Client: The target is a GNAT family protein from unclassified Luteococcus.

Target sequence: MPEDPIIRPWRTSDAPALLRHRRAASDLERELPPMADVSQARAAIEAWPADRRFAIVHNGVAIGGIGVTRMDRLNQVGWVSYWMSHQGRGKGWTKRGLATIADWMLFLSPQPLFRLEAGHRVDNLASARVAEFAGFLPEGIERQKLAYHGQRFDTRRLARLRTDPVPRYEPLELQFT

Starting binder: MRPFDPDGDLYEAVRWAYEAYREDKAAQGEDPDDPDSFAFSYKDFRSFARRLAEDPDIPERFREFLARF

In silico complex, binder last:
């Protein structure tokens, strides 16, 4: 039986895996910066704050990411991003990971947030299920927010507040060392 | 262990439980302020919080929150 992944801050040793995943899936261009080689992947990781950008790690290999990618420190609001490589999809790991990081950011972080925000294309059912599992509640539709190859797409906006019901789930392990 | 504030909200209950967890790890010989001697484990903390949820000195609504967290 395969063990669950863990969640930890990104390490520069993850750079080869990050590059492979960025190259293998065109749908990650909205989640990850461009990376031409392992040196650029390492530079991206070095720019990511360890207290809010995390790797999902299975059998020692980074296979996905969860993090707060934009932060309004005055209002204690963060935008969350989450992605999973093809090899990690369909196992319930992304949704358990998002729920884990959301709880940590709202309750346990040394600089906790009050509100987490997320969004995805309305036709992205996988992202919707992940956010709903993690206790995010819908706040509306952003009309024609994204453009792909000359087409415009609606997105769903969601948020989870510190005061919202805490979802019940089996967490992933979160470690910092 | 620091006194639990019975008038606090869920956020305060969880933060108090985390301080209690750090004190418990210190009593076991770890140094919570030294990352080389304190290896935070989120699952371990959740188990600890669940055990606190069985403590009758903690008000019922916060025991329910800790048990679910």
């Amino acid at each position: 039986m395969p063990e669950d992944p863990i969640i930890r801050p990104w390490r520069t040793s993850d750079a080869p895996a990050l590059l492979r995943h960025r190259r293998a899936a065109s749908d990650l261009e909205r989640e990850l910066p461009p990376m031409a080689d392992v040196s650029q992947a390492r530079a991206a990781i070095e720019a990511w704050p360890a207290d809010r950008r995390f790797a999902i790690v299975h059998n020692g290999v980074a296979i996905g990411g969860i993090g707060v990618t934009r932060m309004d420190r005055l209002n204690q609001v963060g935008w969350v991003s989450y992605w999973m490589s093809h090899q990690g999809r369909g196992k319930g790991w992304t949704k358990r990971g998002l729920a884990t990081i959301a709880d940590w950011m709202l309750f346990l972080s040394p600089q906790p947030l009050f509100r987490l925000e997320a969004g995805h294309r309305v036709d992205n059912l996988a992202s919707a299920r992940v956010a709903e599992f993690a206790g995010f509640l819908p706040e509306g539709i952003e009309r024609q927010k994204l453009a792909y190859h000359g087409q415009r797409f609606d997105t769903r906006r969601l948020a989870r507040l510190r005061t919202d019901p805490v979802p019940r789930y089996e967490p992933l392990e979160l470690q910092f060392t | 262990m620091r006194p639990f504030d019975p008038d606090g909200d869920l956020y305060e209950a969880v933060r108090w439980a985390y301080e209690a967890y750090r004190e418990d790890k210190a009593a076991q010989g770890e140094d919570p302020d030294d990352p080389d001697s304190f290896a935070f484990s989120y699952k371990d903390f959740r188990s600890f919080a669940r055990r606190l949820a069985e403590d009758p000195d903690i008000p019922e609504r916060f025991r329910e929150f800790l048990a679910r967290f």

Consultant: All the structures and binding effects we discuss are computed predictions, not measurements.

Client: Should the binder's S41->M/Y42->R/K43->W/A67->Q variant bind worse than the starting design?

Consultant: Yes, far worse by prediction, with no reliable pose. Originally, S41 hydrogen-bonds to target E173, while Y42 and K43, in helix 2, bond to it through their backbones. Y42 also rests against target T100, L108, P171 and L174. Arginine plausibly suits that mostly nonpolar patch poorly, though any of the substitutions could contribute.

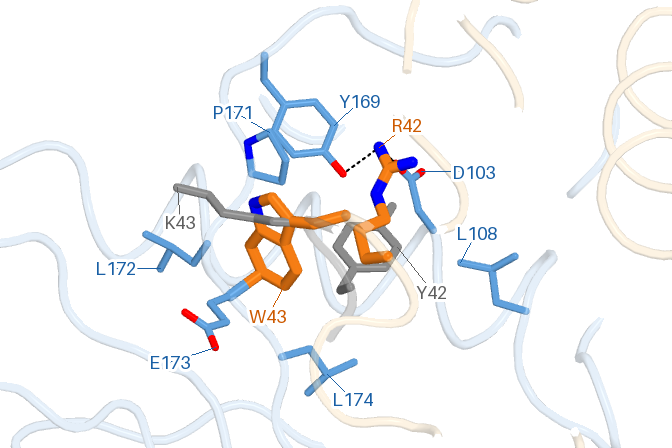
Y42->R/K43->W near target L108, P171, E173 and L174, with old side chains gray, new ones orange and target residues blue. Dashes in these pictures mark polar contacts in a single prediction; a bond that most other predictions lack is treated as absent in the text.

Client: Would you expect Y42->F/K43->L to loosen the binder's hold?

Consultant: No, the predicted hold tightens, making this the current lead. F42 keeps tyrosine's contacts and adds target D103. L43 still lies along target P171, L172 and E173, giving up lysine's salt bridge to E170 but also its proximity to the positive R96. Less polar side chains may suit this surface, although their separate effects are unknown.

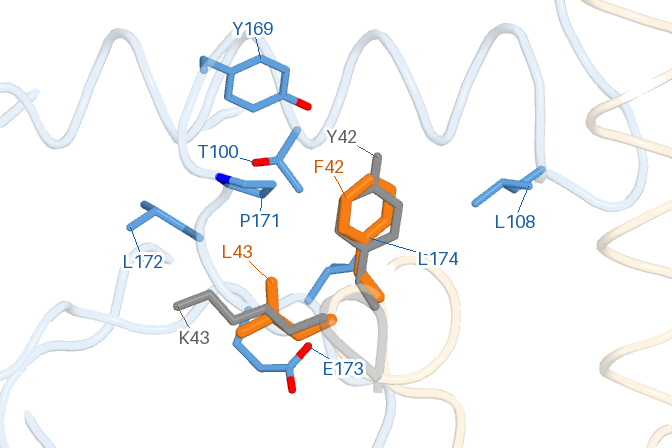
Y42->F/K43->L beside target T100, L108 and P171 through L174.

Client: With Y11->H/F40->A, does the binder become less sticky?

Consultant: Yes, much less in the model, which finds no dependable placement. Y11 in helix 1 contacts target F107, P112 and R162, and loop residue F40 covers target W104, L174 and F176. Histidine is smaller and more polar, and alanine has no ring, so both patches probably lose cover.

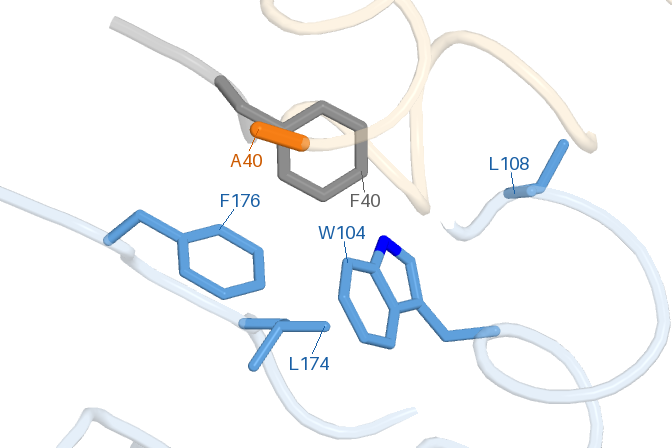
F40->A beside target W104, L174 and F176.

Client: Should Y11->K/A39->L/F42->Y/F45->H bind worse than the current lead?

Consultant: Yes, it should bind far worse, and its pose is uncertain. Loop residue A39 only grazes target T177, and tyrosine at 42 was accommodated at the start. I therefore suspect the charge replacing Y11's ring near target F107, or the polar histidine replacing helix 2's F45 against target L108.

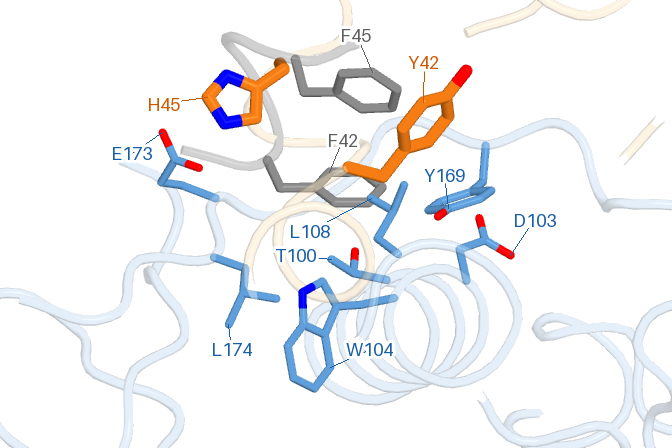
F42->Y/F45->H laid onto the earlier pose, near target W104, L108 and L174.

Client: Would D44->E/A49->V loosen the hold?

Consultant: No, it is predicted to tighten it, and this becomes the current lead. Neither helix 2 position touches the target steadily, before or after. Elsewhere, binder R46 recovers a hydrogen bond to target Y169, while F42 loses its contact with target D103. The contacts don't clearly explain the gain.

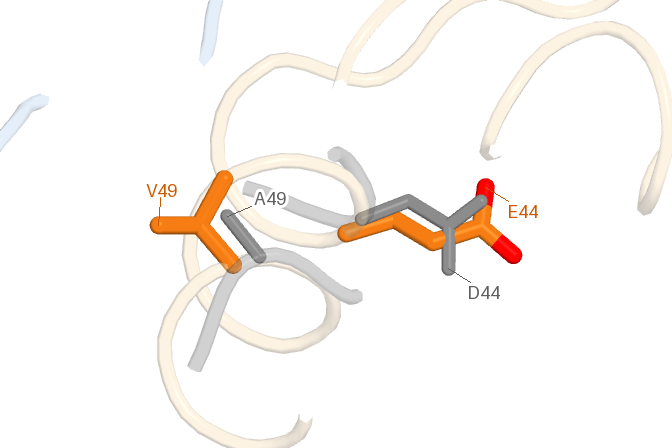
D44->E/A49->V, with no target residue close enough to draw.

Client: Does R15->Y/F38->N/L43->Q/R46->D make the binder less sticky?

Consultant: Yes, the prediction is far less sticky, without a credible pose. R15 in helix 1 hydrogen-bonds to the backbone of target F107, L108 and S109, a network tyrosine is unlikely to reproduce. R46 forms a salt bridge with target D103, which aspartate would tend to repel. Positions 38 and 43 also turn polar, so the cause is unresolved.

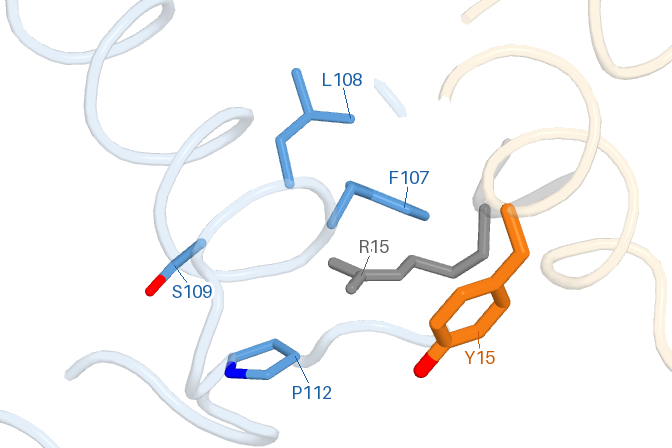
R15->Y laid onto the earlier pose, by target F107, L108, S109 and P112.

Client: Should Y18->F/L43->I bind worse than the current lead?

Consultant: No, it should bind about the same, and the current lead stays. F18 in helix 1 leans on target L108 just as tyrosine does, suggesting the hydroxyl is dispensable. I43 loses target P171 but keeps L172, E173 and the backbone bond, while binder F42 regains target D103.

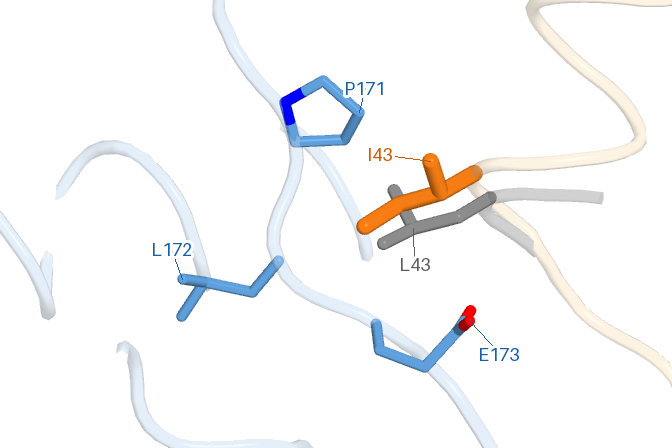
L43->I beside target P171, L172 and E173.

Client: Would you expect Y18->P/S41->Q/F42->L/F69->L to loosen the hold?

Consultant: Yes, a large loosening is predicted, with no settled pose. Three aromatic rings go together: Y18 on target L108, F42 between target L108 and L174, and the terminal F69 on target D103, F107 and V166. Proline may also distort helix 1, and glutamine may not reproduce serine's bond to target E173.

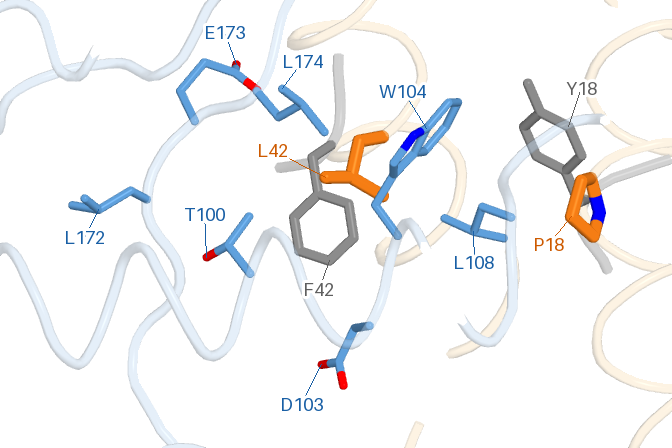
F42->L/Y18->P laid onto the earlier pose, near target T100, W104, L108 and L174.

Client: With Y11->F/L43->K, is the binder less sticky?

Consultant: Yes, it is predicted to be less sticky. F11 keeps tyrosine's partners, target F107, P112 and R162. K43 loses target P171 and does not recover its original salt bridge. Isoleucine also lost P171 in a variant that held level, so the returning charge or the missing hydroxyl at 11 seems the likelier cost.

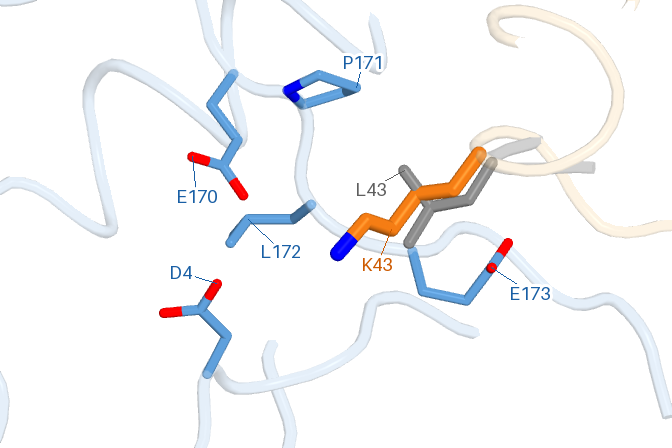
L43->K beside target E170, P171, L172 and E173.

Client: Should G8->A/S37->A/F48->L/A67->R bind worse than the current lead?

Consultant: No, it should bind better, and it is carried forward as the current lead. Loop positions 8 and 37 and helix 2 position 48 have no lasting target contact either way. R67 in helix 3 makes the same backbone hydrogen bond to target R168 as alanine does. Binder F42 picks up target D103, but that also happened earlier without a gain, so the contacts leave this improvement unexplained.

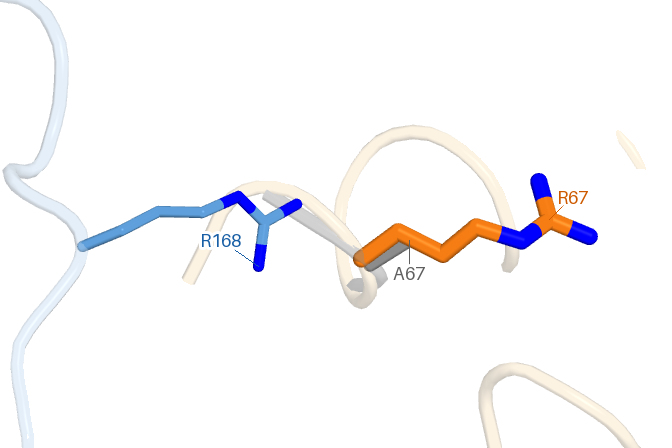
A67->R beside target R168.

Client: Would F40->M/F42->M/F45->Y/F69->E loosen the hold?

Consultant: Yes, severely in the prediction, and no trustworthy pose emerges. Flexible methionines replace the flat rings that meet target L174 at positions 40 and 42. Position 45 adds a hydroxyl near target L108, and position 69 brings negative charge toward target D103. Each could plausibly weaken the packing.

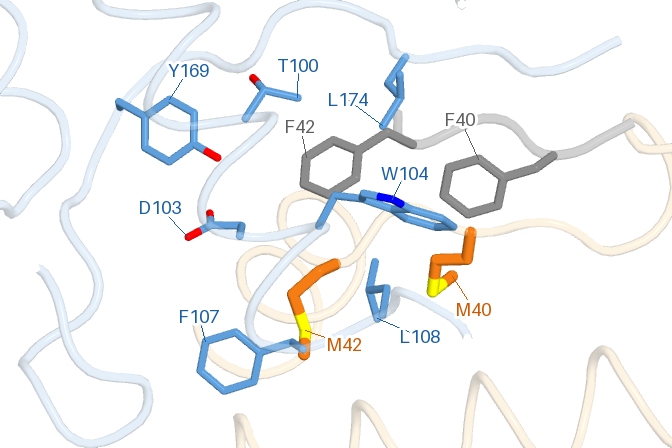
F42->M/F40->M laid onto the earlier pose, near target T100, W104, L108 and L174.

Client: Does R46->M/R67->W/R68->K/F69->K leave the binder less sticky?

Consultant: Yes, far less sticky as modelled, with its placement unresolved. In the current lead, R46's only steady contact is with target P171. At the binder's tail, R67's backbone bonds to target R168, R68 brushes V166 and R168, and F69 lies on D103 and F107. Losing that last ring may matter, but it is not tested alone.

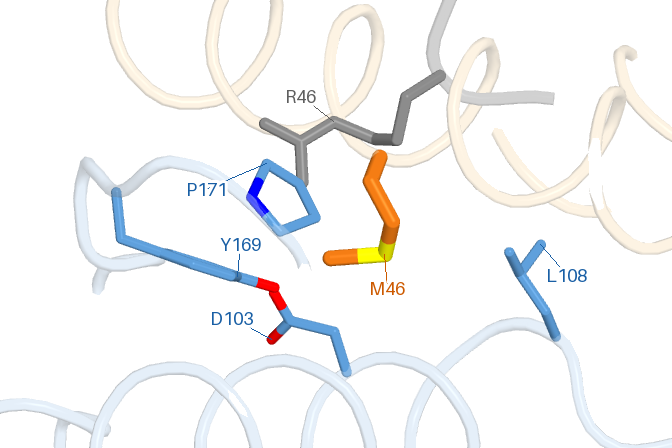
R46->M near target D103, Y169 and P171.

Client: Should R46->K/R67->Q bind worse than the current lead?

Consultant: Yes, it should bind far worse, and the modelled pose shifts. K46 leaves target P171 and only skims E173, while Q67 loses the bond to target R168. Binder V14 moves from target F107 to L108, and F40 loses target L174. Keeping a positive charge at 46 does not preserve the arrangement here, though the change at 67 may be responsible.

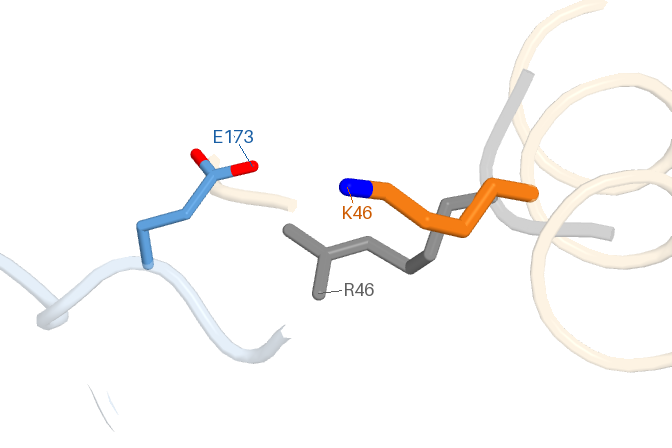
R46->K near target E173, with the old binder laid onto the new pose.

Client: Would you expect F38->L/S41->Y to loosen the hold?

Consultant: Yes, I expect a much looser hold, and the model gives no convincing pose. F38 has only a glancing contact with target T177, whereas S41 hydrogen-bonds to target E173. A bulky tyrosine may not fit serine's place, or F38 may help shape the binder's loop.

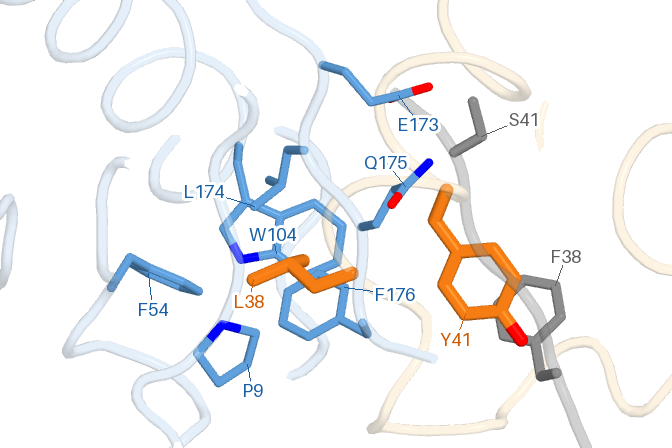
S41->Y/F38->L laid onto the earlier pose, near target E173 through F176.

Client: With L10->M/P35->E/F42->K/R68->F, does the binder become less sticky?

Consultant: Yes, predicted stickiness drops sharply, and the pose is undetermined. Lysine puts a charge where F42 meets target L108, P171 and L174, echoing the earlier arginine. That is my main suspect, but the step also alters L10, which touches target F107, and P35, whose backbone bonds to target T177.

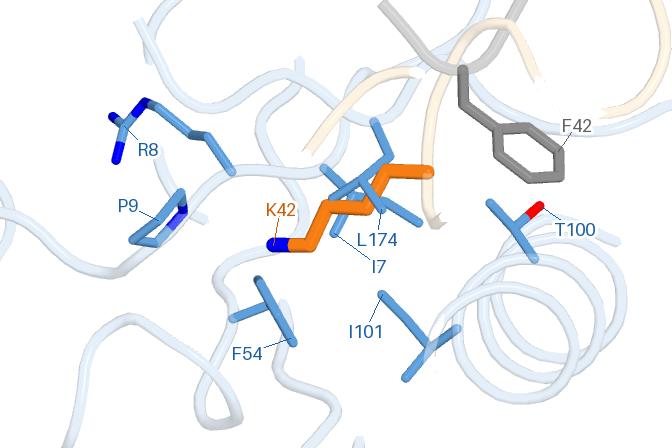
F42->K laid onto the earlier pose, near target F54, T100, I101 and L174.

Client: Should L10->R/F45->W bind worse than the current lead?

Consultant: Yes, far worse by prediction. L10 in helix 1 sits against target F107, a contact arginine fails to keep. W45 still reaches target L108, but binder L43 loses target L172 and F69 loses target D103. The lost nonpolar contact at 10 probably hurts, and the larger ring at 45 may disturb the fit.

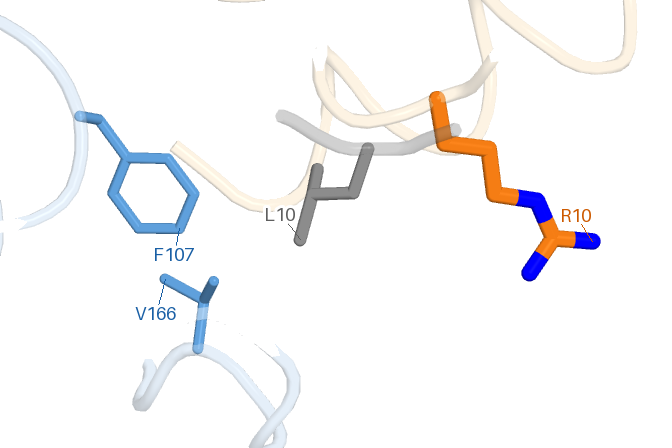
L10->R near target F107 and V166.

Client: Would V14->M/R46->I loosen the hold?

Consultant: Yes, it loosens in the prediction. M14 in helix 1 keeps valine's contact with target F107, but I46 no longer touches the target steadily. Isoleucine may lack the reach that takes arginine to target P171, though methionine's extra bulk could also count.

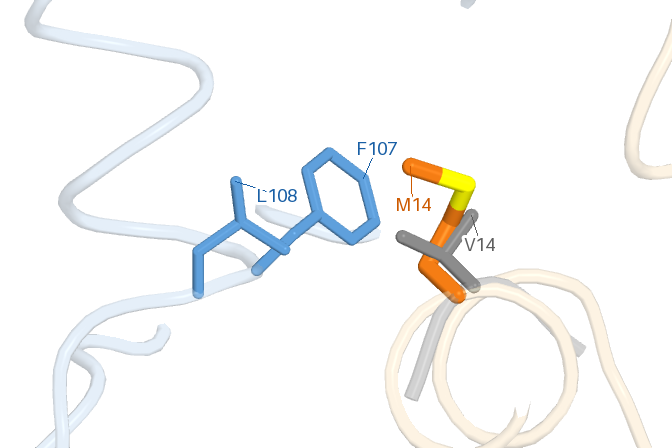
V14->M beside target F107 and L108.

Client: Does R15->L/P35->N make the binder less sticky?

Consultant: Yes, far less sticky in the model, with no well-defined pose. Leucine's side chain cannot make R15's hydrogen bonds to the backbone of target F107, L108 and S109. Asparagine could retain P35's backbone bond to target T177, but may make the loop floppier. The earlier tyrosine variant also points toward R15, without isolating it.

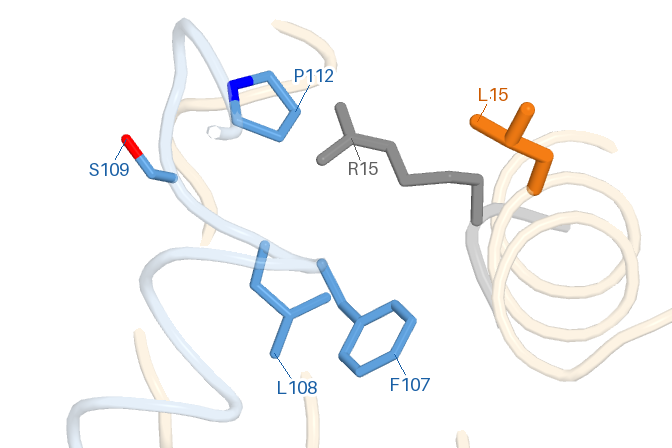
R15->L beside target F107, L108, S109 and P112.

Client: Which design comes out best overall?

Consultant: The one carrying G8->A/S37->A/Y42->F/K43->L/D44->E/F48->L/A49->V/A67->R. It is predicted to bind far better than the start, with a confidently modelled interface.

Final binder: MRPFDPDADLYEAVRWAYEAYREDKAAQGEDPDDPDAFAFSFLEFRSLVRRLAEDPDIPERFREFLRRF

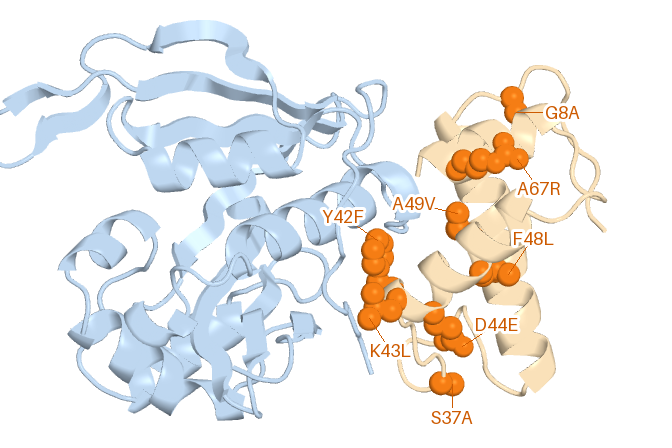
The whole final complex, with the target pale blue, the binder pale orange and side chains that differ from the start as orange spheres.

Client: What does this target want from a binder?

Consultant: The predictions favor nonpolar cover for target F107 and L108, supplied by binder L10, Y11, V14, F45, F69 and tyrosine or phenylalanine at 18. They also favor arginine at 15, bonding to the backbone there.

Along the target's tail, they favor aromatic rings at binder positions 40 and 42, a small hydrogen-bonding serine at 41, leucine or isoleucine at 43, and arginine at 46. Backbone bonds from binder 42 and 43 to target E173 and L174 hold this stretch, with P35 and R67 bonding at the edges.

Substitutions came in groups, so these preferences are inferences, and the gains involving positions away from the target remain unexplained. The predictions argue against putting charge on the nonpolar patches, stripping out the contacting rings, adding bulk at 41, or replacing R15 or R46.